This document concerns a helix-turn-helix transcriptional regulator from Acetobacteraceae, possibly one domain of a longer protein. Such regulators typically bind DNA.
Target sequence: MRRIIVEESKLLSLDEVAHLARVTSRTMRKYLSENKGPVMTRIGGRVFVRRDHFESWLASCAVSQNAS
The binder is an antibody Fv, a VH paired with a VL, and each chain is numbered sequentially from its first residue.
Starting sequence: VH: DVQLQESGPGLVKPSQSLSLTCTVTGYSITSFGDFNWIRQFPGNKLEWMGYINYRGGTDYNPSLKSRISITRDTSKNQFFLQLNSVTTEDTATYYCAIDDDTLYYWGQGTLVTVSA VL: DIVLTQSPTIMSVSPGEKVTLTCSASSSSILSYFYWYQQKPGSSPKVWIYSNSNRASGVPARFSGSGSGTSYSLTISSMEAEDAASYFCLQDDGHLMTFGGGTKLELK
The site centers on a helix carrying the basic residues R26, R29 and K30, with T24 and R22 in the loop before it. Acidic D15 and E34 lie nearby, as do the apolar residues L14, L32, M40 and V47. All structures here, and every stated effect on binding, come from a prediction model, not from a laboratory test. Each round mutates the best design so far.

Q: Should VH D34->H and VH D59->Y, tried together on the starting design, go into the affinity-maturation round?
A: No; the pair is predicted to undermine binding, so the starting design stays. In CDR-H1, D34 hydrogen-bonds to T24; in CDR-H2, D59 forms salt bridges with R26 and K30. The model finds no reliable placement for the variant, so its new contacts can't be read. Losing two acids beside a basic patch is a plausible cost.

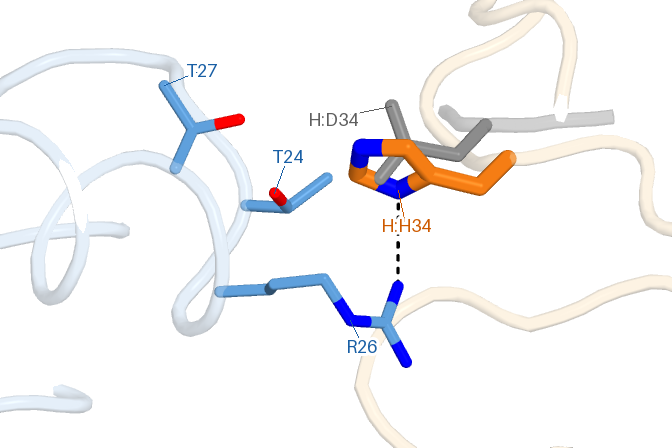
VH D34->H near target residues T24, R26 and T27; the old side chain is gray, the new one orange and the target's residues blue. Here and below, any dashes link polar atoms that lie close in one sampled model; the description keeps to bonds found in a majority of the models.

Q: Do VH D59->W, VH T102->D, VL G94->A and VL H95->Y improve complementarity at the interface with the target?
A: Yes, binding is predicted to improve, and this becomes the best design so far. W59 gives up the salt bridges but packs on K30, while D102 in CDR-H3 only grazes R2. In CDR-L3, A94 now packs on R29. H95 had only a backbone hydrogen bond to R26; Y95 packs on K30 and S33 and hydrogen-bonds to E34 and to K30's backbone. Tyrosine, both aromatic and polar, probably suits this mixed spot, though the round can't separate the four mutations.

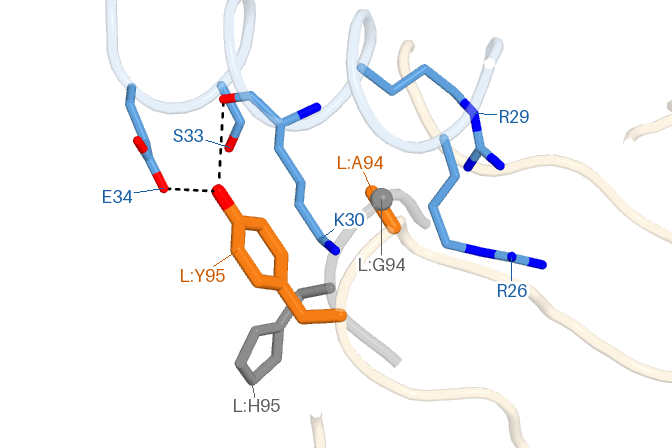
VL H95->Y and VL G94->A beside target residues R26, R29, K30, S33 and E34.

Q: Could you be kind and say whether after VH Y51->M, VH D100->I, VL L31->R and VL Y95->R the binder attaches to the target better than before?
A: No, it is predicted to attach far less well, and the best design so far stands. Y51 had packed on R26 and hydrogen-bonded to K30, L31 in CDR-L1 had packed on L32 and S33, and D100 had merely grazed R2. The variant has no dependable pose, but two added arginines near R29 and K30 would likely be repelled.

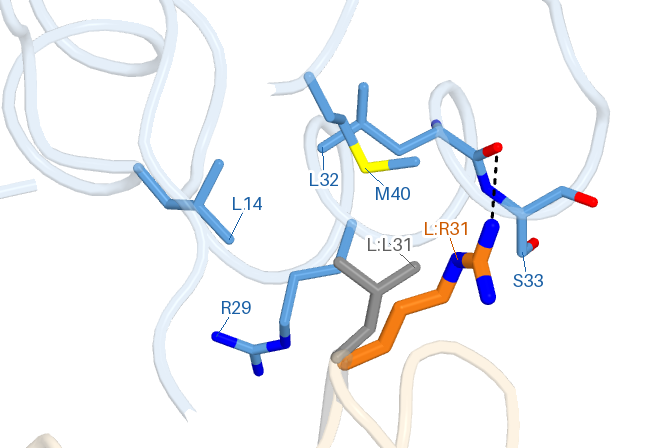
VL L31->R near target residues L14, R29, L32, S33 and M40.

Q: Should VH D34->E and VH L103->Q go into the affinity-maturation round?
A: Yes; together they are predicted to boost binding, and they are carried forward. D34 held a salt bridge with R26. E34 keeps it, packs on R26 and T24, and adds a hydrogen bond to T24. L103, in CDR-H3, had packed on M1, and Q103 touches nothing steadily. The longer acid probably reaches both partners, although the gain belongs to the pair.

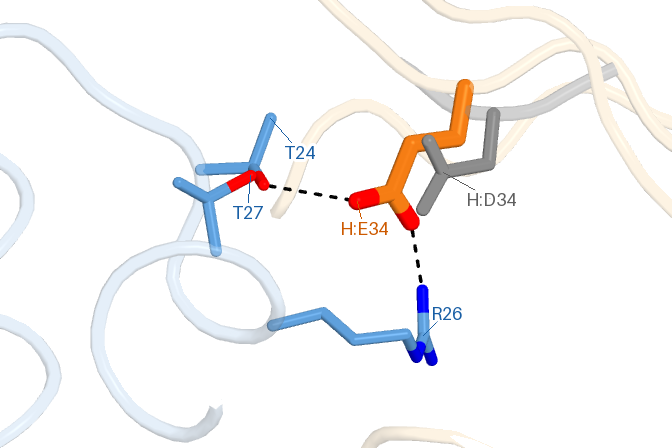
VH D34->E near target residues T24, R26 and T27.

Q: Do VH F35->W, VH W59->D, VL S29->D and VL Y95->K improve complementarity at the interface with the target?
A: No, binding is predicted to worsen by a large margin, and the best design so far is kept. D59 trades packing on K30 for a salt bridge with it. K95 loses Y95's hydrogen bonds and packing, only skimming R26 and S33. Positions 35 and 29 have no steady target contact before or after. A lysine facing a basic patch is a likely part of the problem.

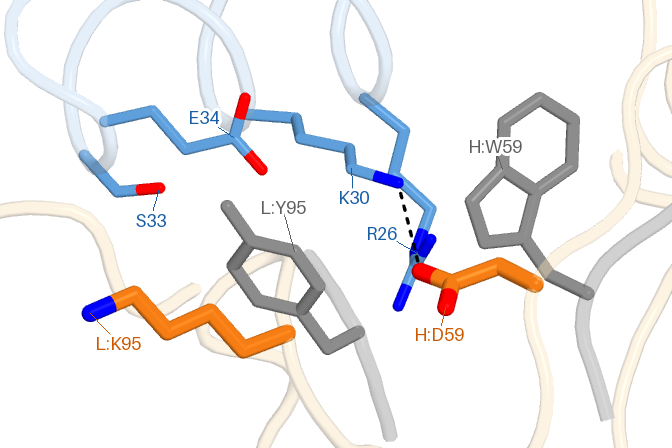
VL Y95->K and VH W59->D around target residues R26, K30, S33 and E34.

Q: Could you be kind and say whether after VH E34->D, VH W59->D, VL L31->Y and VL A94->G the binder attaches to the target better than before?
A: No, it is predicted to attach far less well, so nothing changes in the best design so far. D34 barely reaches T24 and R26, and G94 loses its packing on R29 and its backbone hydrogen bond to K30. D59 does gain salt bridges with R26 and K30, and Y31 keeps most of L31's contacts. The shorter acid at 34 may explain part of the loss.

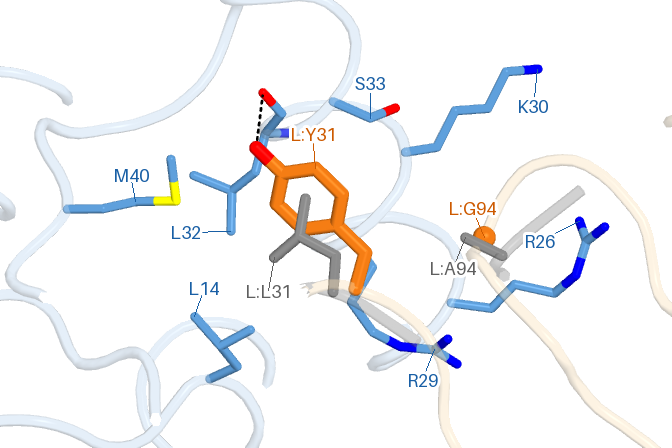
VL L31->Y and VL A94->G among target residues L14, R26, R29, K30, L32, S33 and M40.

Q: Should VL Y33->R and VL A94->Q go into the affinity-maturation round?
A: No; they are predicted to undermine binding severely, and the best design so far remains. In CDR-L1, Y33 hydrogen-bonds to D15 and packs on R29. R33 makes a salt bridge with D15 but sets its positive charge close to R29, a probable source of repulsion. Q94 loses A94's contacts with R29 and its backbone hydrogen bond to K30, and neighboring Y95 loses its hydrogen bond to K30's backbone.

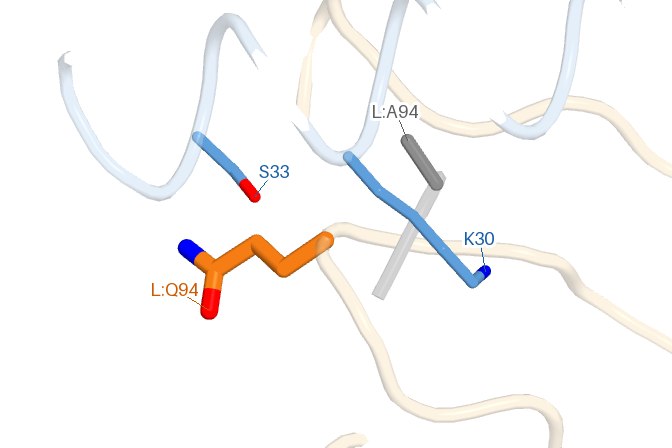
VL A94->Q near target residues K30 and S33, with the old binder laid onto the new pose.

Q: Do VL Y35->G and VL Y95->W improve complementarity at the interface with the target?
A: No, binding is predicted to be about unchanged, and the best design so far is retained. Y35 had only brushed R26, and G35 makes no steady contact. W95 still packs on K30, now also on E34, and swaps Y95's hydrogen bonds for one to S33. Another large aromatic seems able to do much of tyrosine's work here.

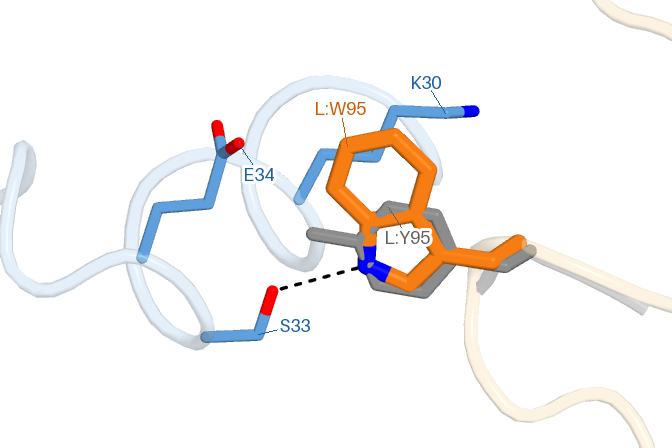
VL Y95->W beside target residues K30, S33 and E34.

Q: Could you be kind and say whether after VH E34->L and VL A94->D the binder attaches to the target better than before?
A: No, it is predicted to attach far less well, and the best design so far stays in place. The variant's pose is too uncertain to read contacts from. Leucine, being uncharged, cannot replace E34's salt bridge with R26, which probably matters; the part played by D94 stays unclear.

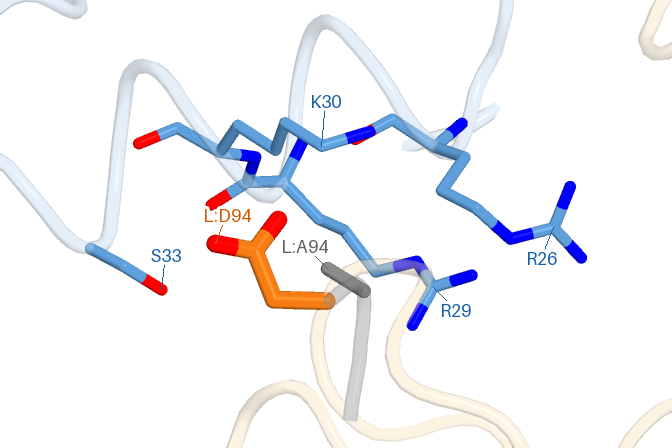
VL A94->D near target residues R26, R29, K30 and S33, with the variant laid onto the earlier design's pose.

Q: Should VH G33->Y, VH Y51->S and VL Y33->A go into the affinity-maturation round?
A: No; they are predicted to undermine binding, so the best design so far holds. S51 loses both the packing on R26 and the hydrogen bond to K30. A33 in VL loses the hydrogen bond to D15 and only skims R29. Y33 in VH merely brushes M1. Small side chains probably leave too little surface where the two tyrosines had worked.

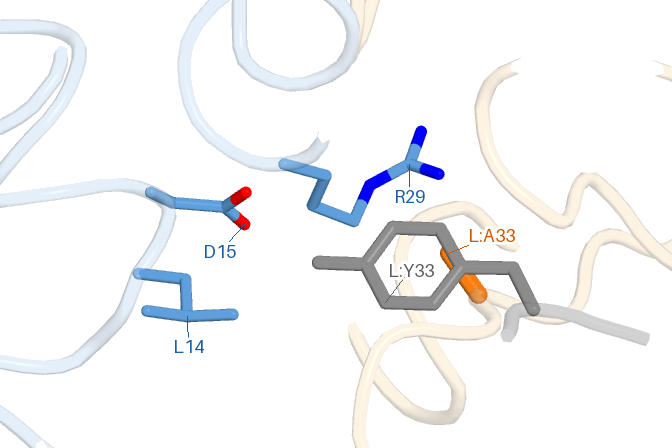
VL Y33->A near target residues L14, D15 and R29.

Q: Do VH F32->L, VH Y54->D, VL L31->K and VL Y35->F improve complementarity at the interface with the target?
A: No, binding is predicted to worsen, and the best design so far is unchanged. L32 in VH still packs on V23 and T24, but D54 loses Y54's hydrogen bond to the backbone of R22. K31 keeps the backbone hydrogen bond to R29 while losing contact with V47. F35 touches nothing steadily. A lysine packed against R29 is a likely burden.

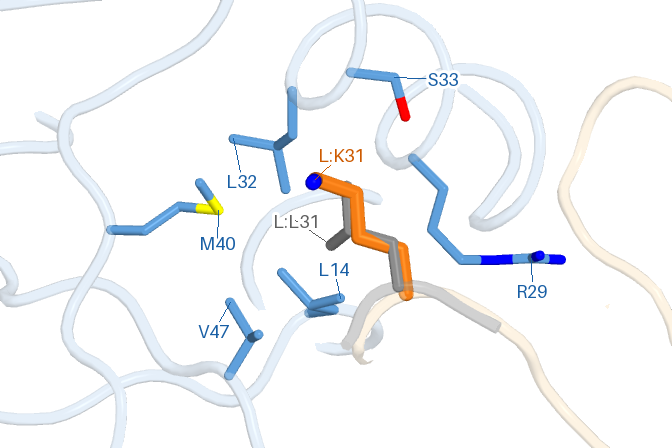
VL L31->K among target residues L14, R29, L32, S33, M40 and V47.

Q: Could you be kind and say whether after VH F32->K and VL Y95->E the binder attaches to the target better than before?
A: No, it is predicted to attach far less well, and the best design so far is kept. K32 still packs on T24 but loses V23. E95 gives up all of Y95's hydrogen bonds and packing and sits close to E34, where two negative charges probably repel.

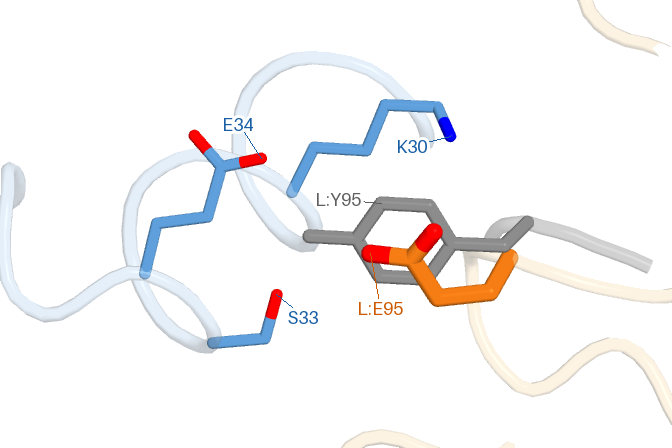
VL Y95->E beside target residues K30, S33 and E34.

Q: Should VH F32->Y, VH Y54->Q, VL Y35->N and VL D92->G go into the affinity-maturation round?
A: No; they are predicted to undermine binding severely, leaving the best design so far as it was. The model can't place this variant firmly. Before the change, D92 in CDR-L3 forms salt bridges with R26 and R29. Glycine has no side chain to replace them, a probable cost, though four mutations share the result.

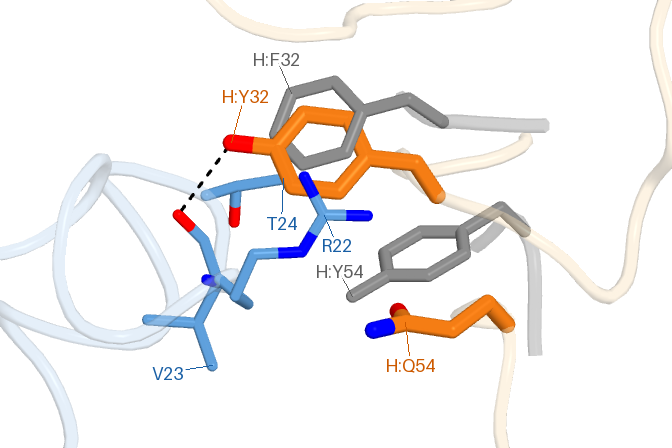
VH F32->Y and VH Y54->Q near target residues R22, V23 and T24.

Q: Do VH W59->D, VL Y35->Q and VL D93->W improve complementarity at the interface with the target?
A: No, binding is predicted to worsen by a large margin, and the best design so far stays. W59 had packed on K30, while Y35 and D93 had only grazed R26 and R29. With no trustworthy pose for the variant, the contacts don't explain the size of the drop.

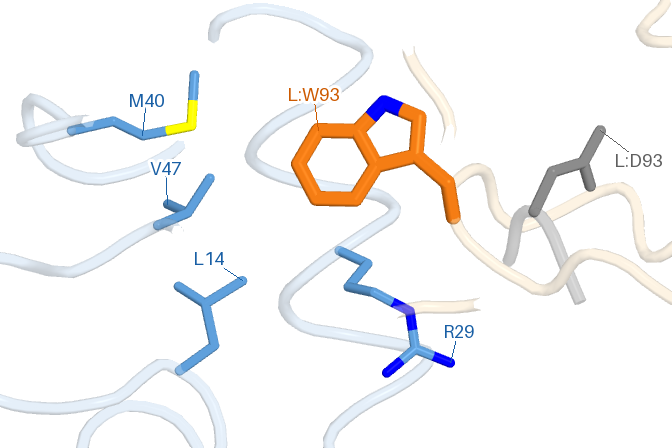
VL D93->W near target residues L14, R29, M40 and V47.

Q: Could you be kind and say whether after VH E34->D, VL L31->H and VL Y33->E the binder attaches to the target better than before?
A: No, it is predicted to attach less well, and the best design so far is not replaced. D34 keeps the salt bridge with R26 but loses the contacts with T24. H31 loses only V47. E33 gains a salt bridge with R29 but loses the hydrogen bond to D15, whose matching negative charge probably makes an acid unwelcome.

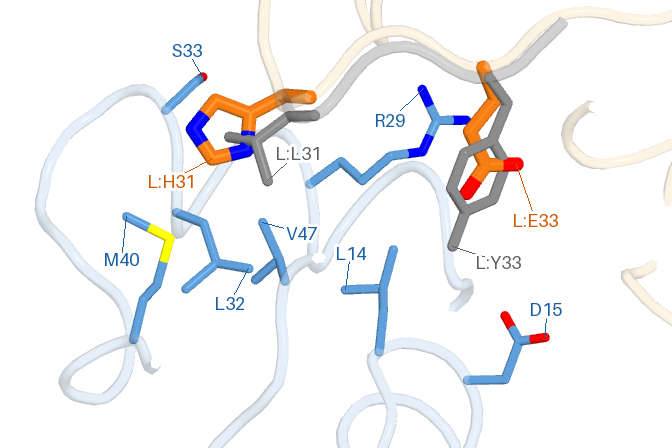
VL L31->H and VL Y33->E around target residues L14, D15, R29, L32, S33, M40 and V47.

Q: Should VH R55->D, VH Y104->I and VL S51->A go into the affinity-maturation round?
A: Yes; together they are predicted to boost binding, and they become part of the best design so far. These positions, in CDR-H2, CDR-H3 and CDR-L2, have no steady target contact before or after. The contacts therefore don't explain the gain.

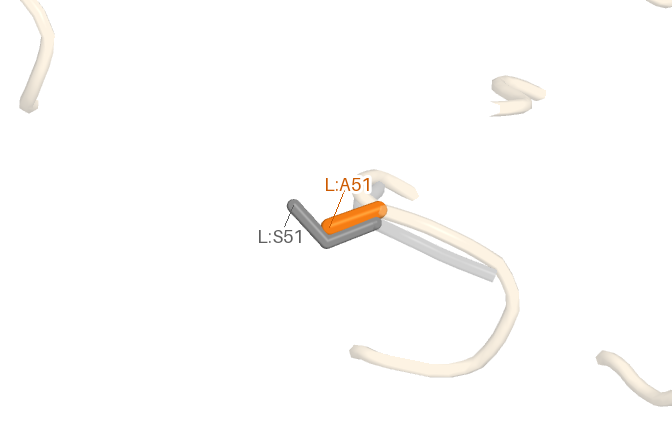
VL S51->A, with no target residue close enough to be drawn.

This last variant is the overall best, and it is predicted to bind far better than the starting design.
Final sequence: VH: DVQLQESGPGLVKPSQSLSLTCTVTGYSITSFGEFNWIRQFPGNKLEWMGYINYDGGTWYNPSLKSRISITRDTSKNQFFLQLNSVTTEDTATYYCAIDDDDQIYWGQGTLVTVSA VL: DIVLTQSPTIMSVSPGEKVTLTCSASSSSILSYFYWYQQKPGSSPKVWIYANSNRASGVPARFSGSGSGTSYSLTISSMEAEDAASYFCLQDDAYLMTFGGGTKLELK

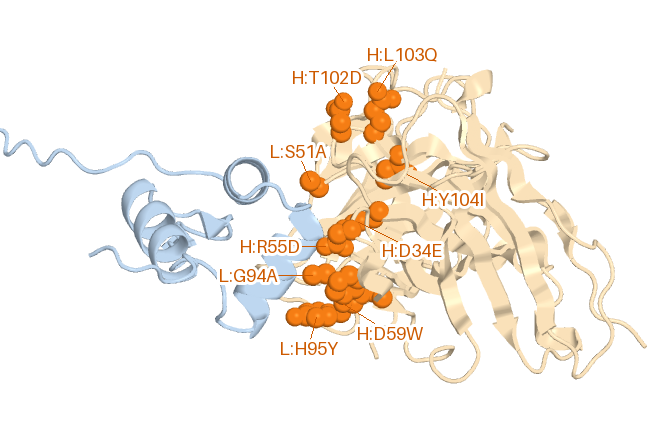
The whole final complex, with the target pale blue, the binder pale orange and the side chains that differ from the start shown as orange spheres.

Q: What does this target want from a binder?
A: The predictions favor acids facing the basic helix. VH E34 reaches R26 and T24, and VL D92 bridges R26 and R29. Histidine, leucine and the shorter aspartate at VH 34 all sit in weaker variants, always alongside other mutations.

At VL 95 they favor a large aromatic: tyrosine and tryptophan look similar, while arginine, lysine and glutamate all come with large losses. VL 94 seems to want small alanine, since glycine, glutamine and aspartate each appear in much weaker designs. VL L31 lies against L32, S33 and M40, and no tested polar, charged or aromatic replacement helps. VL Y33 touches both D15 and R29, so either charge there risks meeting its like.

In VH, tyrosines at 51 and 54 and phenylalanine at 32 look worth keeping, though their replacements were never tested alone. W59 packs on K30; returning to aspartate restores a salt bridge in some models, yet only in losing combinations. What to avoid, then, is added positive charge near R26, R29 and K30, and negative charge beside E34 or D15. Positions away from the interface can still matter, for reasons the contacts don't show.